# Substitutions at the interface between a nanobody and ParE

The nanobody covered a surface of plasmid stabilization system protein ParE from Hyphomicrobiales that combined a leucine-rich helix and loop with strands bearing both hydrophobic and charged side chains.

Target sequence: MTKFTPTAAAFIRKERSYLIGNSRAAARRFVEDIGSVVRMLNEYPQAGAELDLLKGTPLQGVRRWVKGNYTFDYELDAEGEAVVILVRHHAQDDPFLTYEPDDNEDCDP

Starting binder: QVQLQESGGGVVGPGGSLRLACAFSGRTSSIAIVAWFRQTPGEERDFVAAIIMPIGRTSYGDFVEGRFTITRDNAKNTVNLQMNFLKPEDTADYYCAAVTSSSRAANAHYWGQGTQVTVSS

The predicted pose of the binder on its target:
């Protein structure tokens, strides 16, 4: 079964509390999205994309899944079960992303 | 977006110590993982150390052998690499990189410009 680190669980509780105070509908949607992610990761723990930066390192198995306005960074435990490390609200795609230390691509919009 | 700037490189004798800093600016609350890599000319980049920012969990390359320590300083928006017992083979350009969680892109990351460490015999 999918597990959450204390840090990830704390984010979820804080975000839900924030949303309840602002929009009951948004809070309900958030809880539904968390449940959807848990069900998906229970069935397909390898579905998230591995992070290119970490290939060949001890952190190679860290993966990212996106649902709604949130990113879920997770890894697989020894039994192959997902352990969600981080949950964060994302704003939008960032056009200044780069893959290498000497190739910082600046996109001037 | 996030900008990274390394500092603290320099020249030191064998057995000496240096402390590198990786300073963040921009959307720093979105930084999920910070890593240090090193590279010598003509060689592939070697993994040195990484820290998962919110939980503080660290990982090190095998060659580190307990000599380096990665730490975070949230008040200064920095991640530091304390390097002790330096050897000539530690001579390289050291780069920090950050993986952010603020983008829908699965492989969103940023690099600094690098700082040179030279261990002269």
């Amino acid at each position: 079964m999918t597990k959450f680190t204390p840090t990830a669980a704390a984010f979820i509780r804080k975000e839900r509390s924030y949303l309840i105070g602002n929009s009951r509908a948004a809070a309900r949607r958030f809880v539904e999205d968390i449940g959807s992610v848990v069900r998906m990761l229970n069935e397909y723990p390898q579905a998230g994309a591995e992070l290119d930066l970490l290939k060949g390192t001890p952190l190679q198995g860290v993966r990212r899944w996106v649902k709604g306005n949130y990113t879920f960074d997770y890894e697989l435990d020894a039994e192959g079960e997902a352990v969600v490390i981080l949950v964060r609200h994302h704003a939008q795609d960032d056009p200044f992303l780069t893959y290498e230390p000497d190739d910082n691509e600046d996109c001037d919009p | 977006q996030v900008q990274l700037q390394e500092s603290g490189g320099g020249v030191v004798g064998p057995g000496g110590s240096l402390r590198l800093a990786c300073a963040f600016s921009g959307r720093t609350s979105s930084i999920a993982i910070v890593a240090w890599f090193r590279q010598t000319p003509g060689e592939e980049r070697d993994f040195v150390a990484a820290i998962i920012m919110p939980i503080g969990r660290t990982s090190y390359g095998d060659f580190v052998e307990g000599r380096f320590t990665i730490t975070r300083d949230n008040a200064k928006n920095t991640v530091n690499l304390q390097m002790n017992f330096l050897k000539p083979e530690d001579t390289a350009d050291y780069y920090c990189a950050a993986v952010t969680s603020s983008s829908r892109a699965a492989n969103a990351h940023y690099w600094g410009q690098g700082t040179q460490v030279t261990v002269s015999s």

Structures and outcomes were computed rather than measured, with binding judged from the predicted interface. Numbering ran sequentially along each chain, without an antibody scheme.

Initially, the binder's framework and CDR3 surrounded target Leu53, CDR2 lay against target Leu59 and Leu86, and the CDR3 backbone hydrogen-bonded to target Arg64.

## 1. S101P and A108F

Following S101P and A108F in CDR3, the target was predicted to be bound far worse than by the starting design. Binder Ser101 had contacted target Arg88 and made a backbone hydrogen bond to Thr71, while binder Ala108 grazed target Arg64. No reliable pose emerged, possibly because proline constrained the backbone or phenylalanine was too bulky.

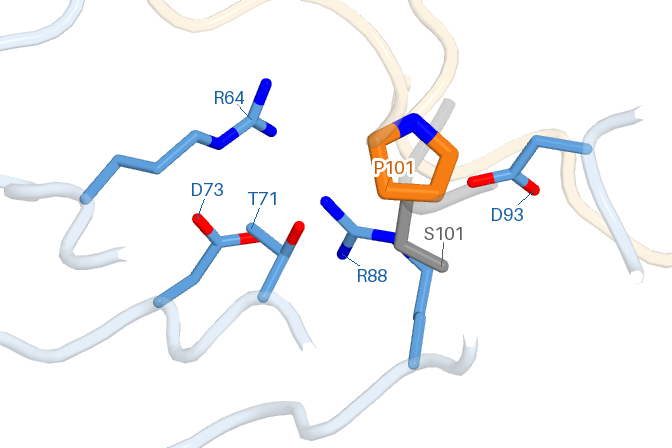
S101P near target Arg64, Thr71 and Arg88, with the old side chain gray, the new one orange and target residues blue. These views use one predicted model apiece and draw its polar contacts as dashes; the text counts only contacts that most of the models share.

## 2. S101W and H109I

In this binder, S101W and H109I greatly reduced predicted binding. The original CDR3 residues had touched target Thr71, Arg88 and Leu53, but the variant could not be placed with confidence. Tryptophan may have overfilled the serine's site, although neither substitution was tested alone.

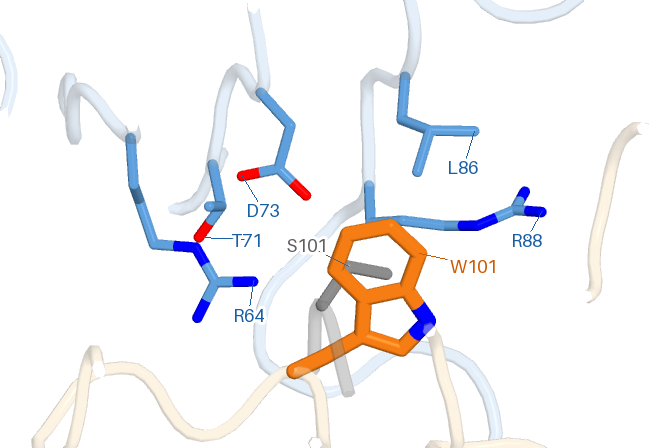
S101W beside target Thr71, Asp73 and Arg88.

## 3. P54V and S102T

With P54V and S102T in place, modelled binding stayed about level, and neither was kept. In CDR2, valine retained proline's contact with target Leu86 and added Thr7. In CDR3, threonine traded a backbone hydrogen bond with target Ala91 for a bond to Asp94.

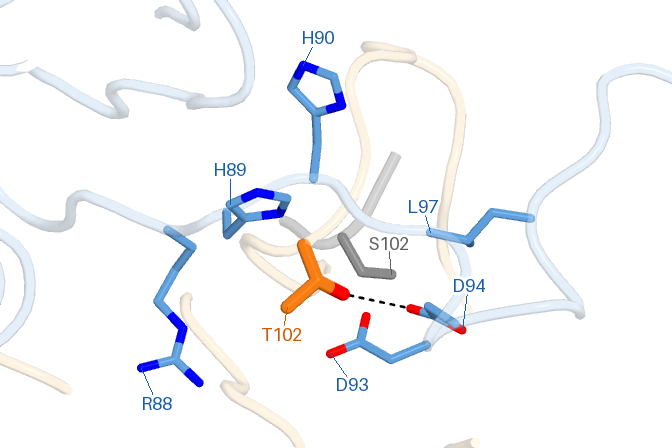
S102T near target Arg88, His90 and Asp94.

## 4. S29F and R104S

Following S29F and R104S, the target was expected to be bound better, and the variant became the running best. In CDR1, Ser29 had grazed target Arg88, whereas phenylalanine brushed target Asp94 and Pro95 in a shifted pose. In CDR3, serine gave up arginine's contact with target His90. These sparse contacts did not explain the gain.

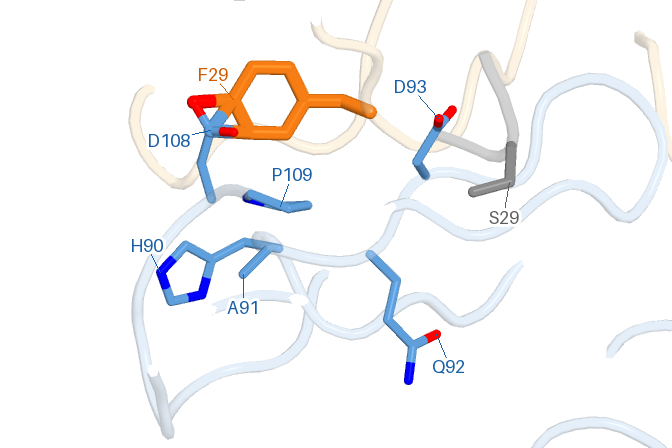
S29F near target His90, Gln92 and Asp93, with the old binder laid onto the new pose.

## 5. F29N and A97W

In this binder, F29N and A97W sharply reduced computed binding. Binder Phe29 had touched the target only lightly, while CDR3 Ala97 sat against target Leu53. The variant had no dependable pose, perhaps because tryptophan took up room the leucine needed.

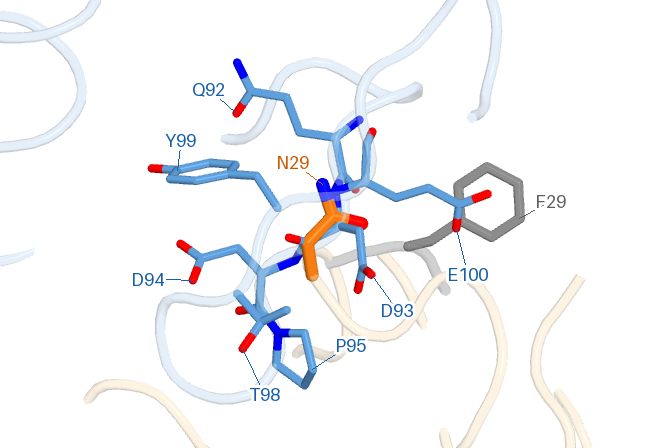
F29N laid onto the earlier pose, near target Gln92, Asp94 and Pro95.

## 6. S30T and I33V

With S30T and I33V in CDR1, predicted binding stayed roughly level, and the running best stood. The pose shifted, and threonine lost serine's marginal contacts with target Arg88 and Asp94. Valine still reached target Leu54, suggesting that a shorter hydrophobic side chain sufficed there.

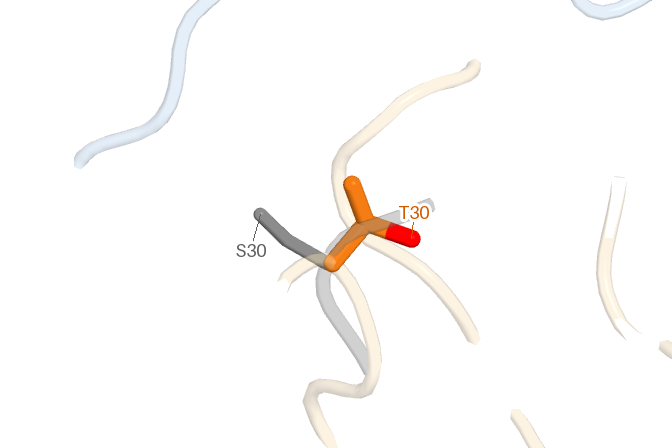
S30T with the old binder laid onto the new pose and no target residue close enough to draw.

## 7. A32F

Following A32F in CDR1, the target was predicted to be bound better than by the running best, and the substitution was carried forward. Alanine had scarcely reached target Arg64, Asp73 and Leu86, whereas phenylalanine nestled against target Leu51, Val62, Asp73, Ile85 and Leu86. The ring probably filled a largely hydrophobic hollow. As the pose adjusted, binder Ile33 met target Leu59, and the binder's Ala105 backbone bonded to target Arg64.

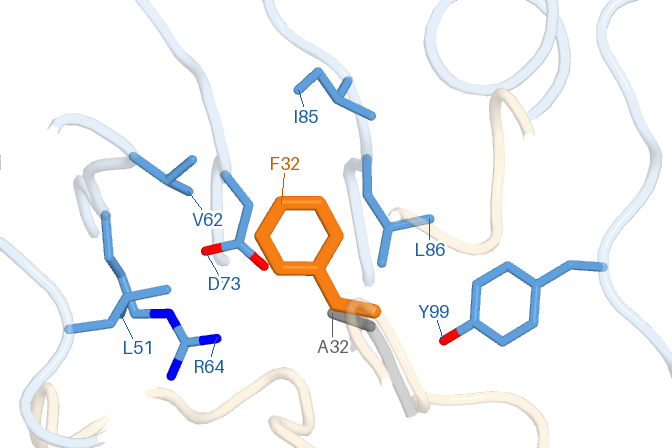
A32F among target Leu51, Val62, Asp73, Ile85 and Leu86.

## 8. A97I

In this binder, A97I reduced modelled binding. Isoleucine touched target Leu53 as alanine had, but the pose moved, separating binder Phe32, Ile33 and Ser59 from target Leu51, Leu54 and Leu59, respectively. Extra bulk at the base of CDR3 seemed to push the binder off the leucine-rich patch.

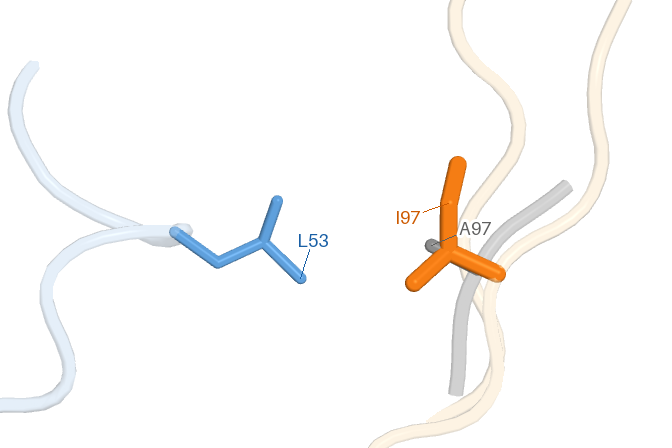
A97I beside target Leu53.

## 9. I31N and R57L

With I31N and R57L in place, predicted binding fell steeply. CDR1 position 31 had no persistent contact before or after, but leucine in CDR2 abolished the salt bridge between binder Arg57 and target Glu75. Binder Phe32 also lost target Leu51, Val62 and Asp73 as the pose shifted. Losing the charge pair plausibly contributed, though an indirect effect of I31N remained possible.

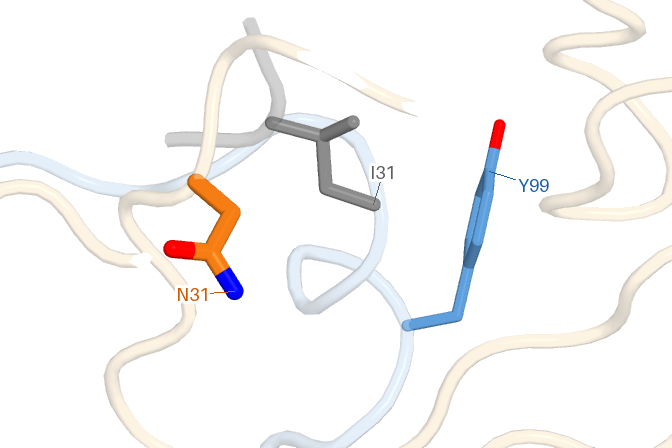
I31N near target Tyr99.

## 10. F29Y and S30M

Following F29Y and S30M in CDR1, the target was expected to be bound about as well as by the running best, which was retained. Binder Phe29 had by then settled against target Gln92 and Asp94. Tyrosine instead bonded through its backbone to target Arg88, which methionine also brushed. CDR3 exchanged one bond to target Arg64 for another and lost contacts with Asp52, so gains and losses may have balanced.

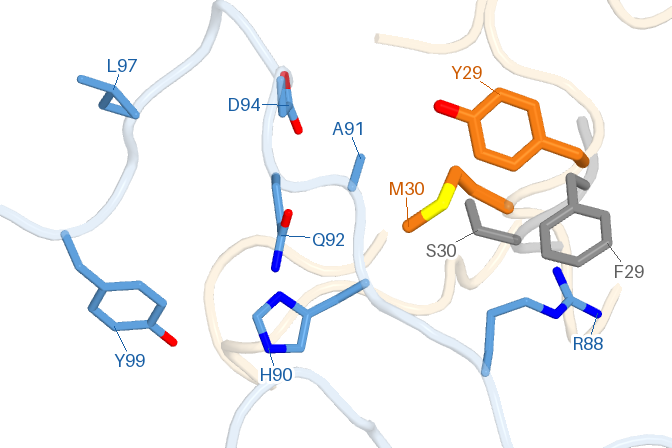
F29Y and S30M near target Arg88, Gln92 and Asp94.

## 11. I33Y and S102Q

In this binder, I33Y and S102Q greatly reduced computed binding. Binder Ile33 had rested on target Leu54 and Leu59. Tyrosine kept the former, reached target Leu51, Val62 and Leu86, and hydrogen-bonded to Asp73. However, binder Phe32 lost target Leu51, Val62 and Ile85, suggesting that the rings competed for one hollow. In CDR3, glutamine replaced a bond to target Thr71 with one to the target's His90 backbone.

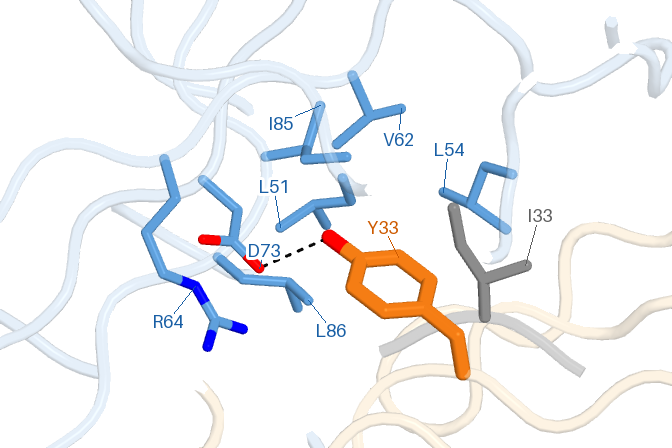
I33Y among target Leu51, Leu54, Val62 and Asp73.

## 12. A105S

With A105S in CDR3, predicted binding stayed about level, and alanine was retained. Both residues bonded to target Arg64 through the backbone, which probably explained why the added hydroxyl mattered little despite a shifted pose.

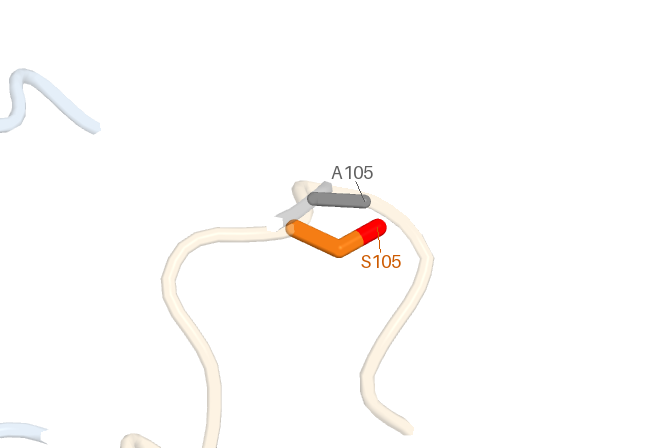
A105S with the old binder laid onto the new pose and no target residue near enough to show.

## 13. P54L and I55R

Following P54L and I55R in CDR2, the target was predicted to be bound far worse than by the running best. Proline had touched target Thr7, Ile85 and Leu86, while leucine kept only the last. Arginine preserved contacts with target Thr5 and Ile85 but brought charge to a partly hydrophobic surface. Either change could have caused the accompanying shift, which broke CDR3 backbone bonds to target Arg64 and Asp52.

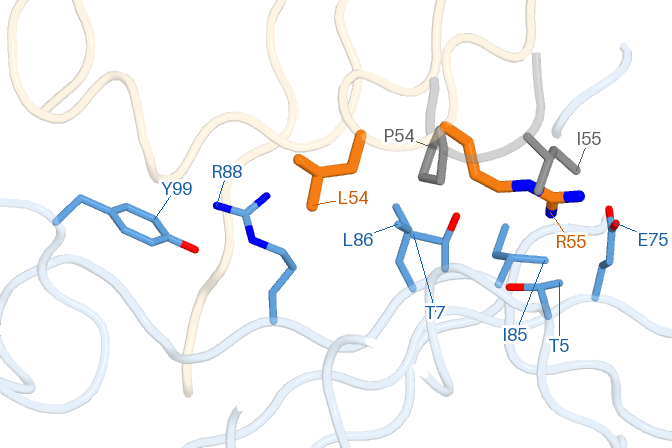
P54L and I55R near target Thr5, Thr7, Ile85 and Leu86.

## 14. F29S and F32S

In this binder, F29S and F32S reduced modelled binding. Binder Ser29 exchanged the ring's contacts with target Gln92 and Asp94 for a backbone bond to Arg88. Binder Ser32 only skimmed target Arg64, Asp73 and Leu86, as alanine once had, consistent with the hydrophobic hollow being left empty again.

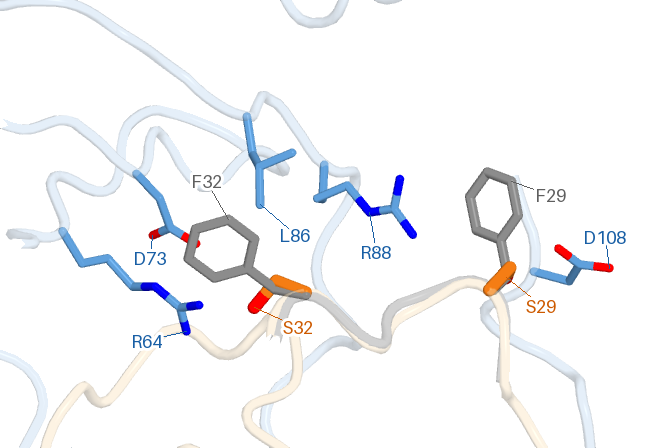
F32S and F29S near target Arg64, Asp73, Leu86 and Arg88, with the old binder laid onto the new pose.

## 15. S103Y and A106F

With S103Y and A106F in CDR3, expected binding fell. Tyrosine stayed against target His90 but lost serine's hydrogen bond to it. Binder Ala106 had touched target Leu51 and paired backbones with Asp52, whereas phenylalanine merely grazed target Ala49. Small residues appeared better suited to holding this stretch close.

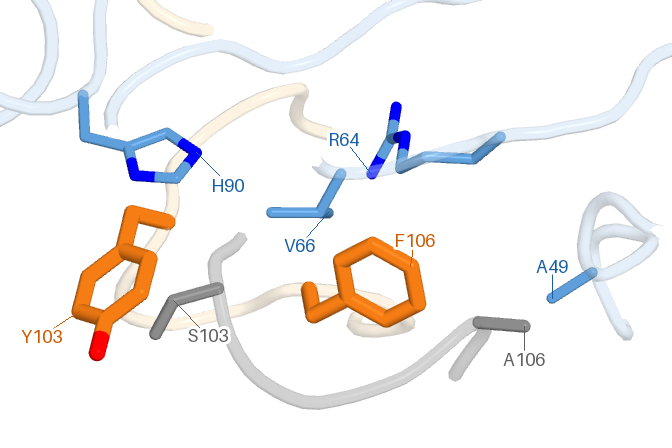
S103Y and A106F near target Ala49, Arg64 and His90, with the old binder laid onto the new pose.

## 16. F32H and A97V

Following F32H and A97V, the target was predicted to be bound far worse than by the running best. Histidine hydrogen-bonded to target Arg64 and Asp73 and touched Leu86 and Arg88, but lacked phenylalanine's contacts with target Leu51, Val62 and Ile85. Valine remained on target Leu53, which binder Val99 lost. A polar ring at binder position 32 and crowding at 97 may both have contributed.

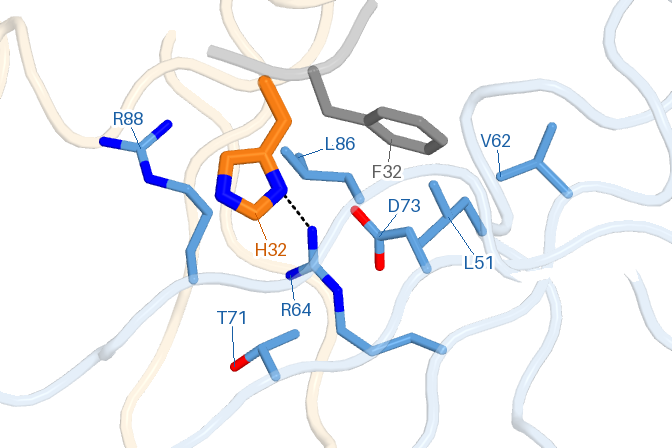
F32H near target Arg64, Asp73, Leu86 and Arg88.

## 17. P54A and S101A

In this binder, P54A and S101A boosted predicted binding, and both entered the running best. CDR2 Ala54 kept target Thr7 but gave up Ile85 and Leu86, while CDR3 Ala101 touched target Arg88 as serine had. Smaller side chains may have eased the shift in pose, but the contacts alone did not account for the gain.

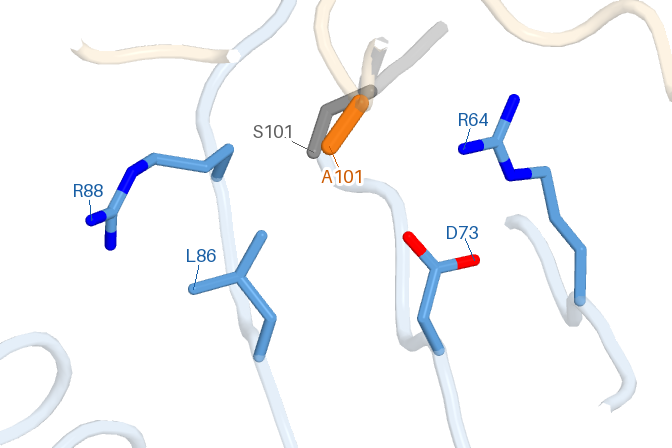
S101A near target Arg64, Asp73 and Arg88, with the old binder laid onto the new pose.

## 18. S104T and A108L

With S104T and A108L in CDR3, computed binding fell sharply. Serine had rested on target Val66 and alanine had grazed target Arg64, but neither replacement held a lasting contact. Binder Ser103 also lost its backbone bond to target Arg64, despite new loop contacts with target Thr71 and His90. The added bulk may have reshaped the loop.

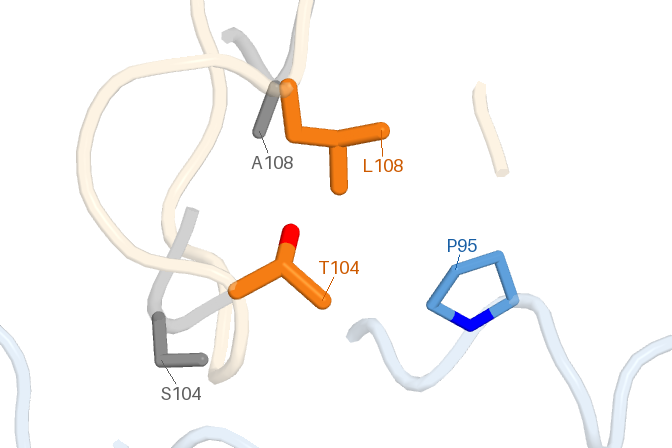
S104T and A108L with target Pro95, the old binder laid onto the new pose.

## The resulting design and the target's preferences

The best design carried S29F, A32F, P54A, S101A and R104S. Its interface was modelled with confidence, and it was predicted to bind far better than the starting design.

Final binder: QVQLQESGGGVVGPGGSLRLACAFSGRTFSIFIVAWFRQTPGEERDFVAAIIMAIGRTSYGDFVEGRFTITRDNAKNTVNLQMNFLKPEDTADYYCAAVTASSSAANAHYWGQGTQVTVSS

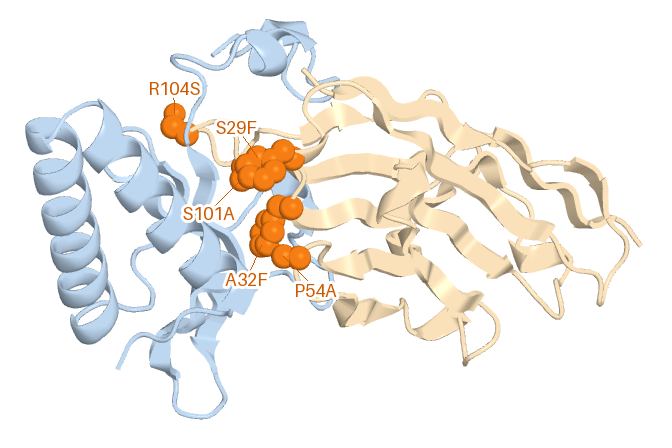
The final complex, with the target pale blue, the binder pale orange and the substituted side chains as orange spheres.

The predictions favored a hydrophobic ring at binder position 32, against target Leu51, Val62, Ile85 and Leu86, the only gain traced to a single substitution. They also favored a modest aliphatic side chain at binder position 33 and alanine at 97, where binder Phe37, Val99, His109 and Trp111 helped enclose target Leu53. Polar anchoring came from binder Arg57 paired with target Glu75, and from CDR3 backbone bonds to target Arg64 and Asp52. Paired substitutions gave less certain support for an aromatic residue at binder position 29 and small residues at 54, 101 and 104.

The predictions disfavored extra bulk at binder position 97. On the evidence of pairs, they also argued against a small or polar residue at 32, a competing ring at 33, removal of the salt bridge, and large side chains along the closely fitted parts of CDR2 and CDR3.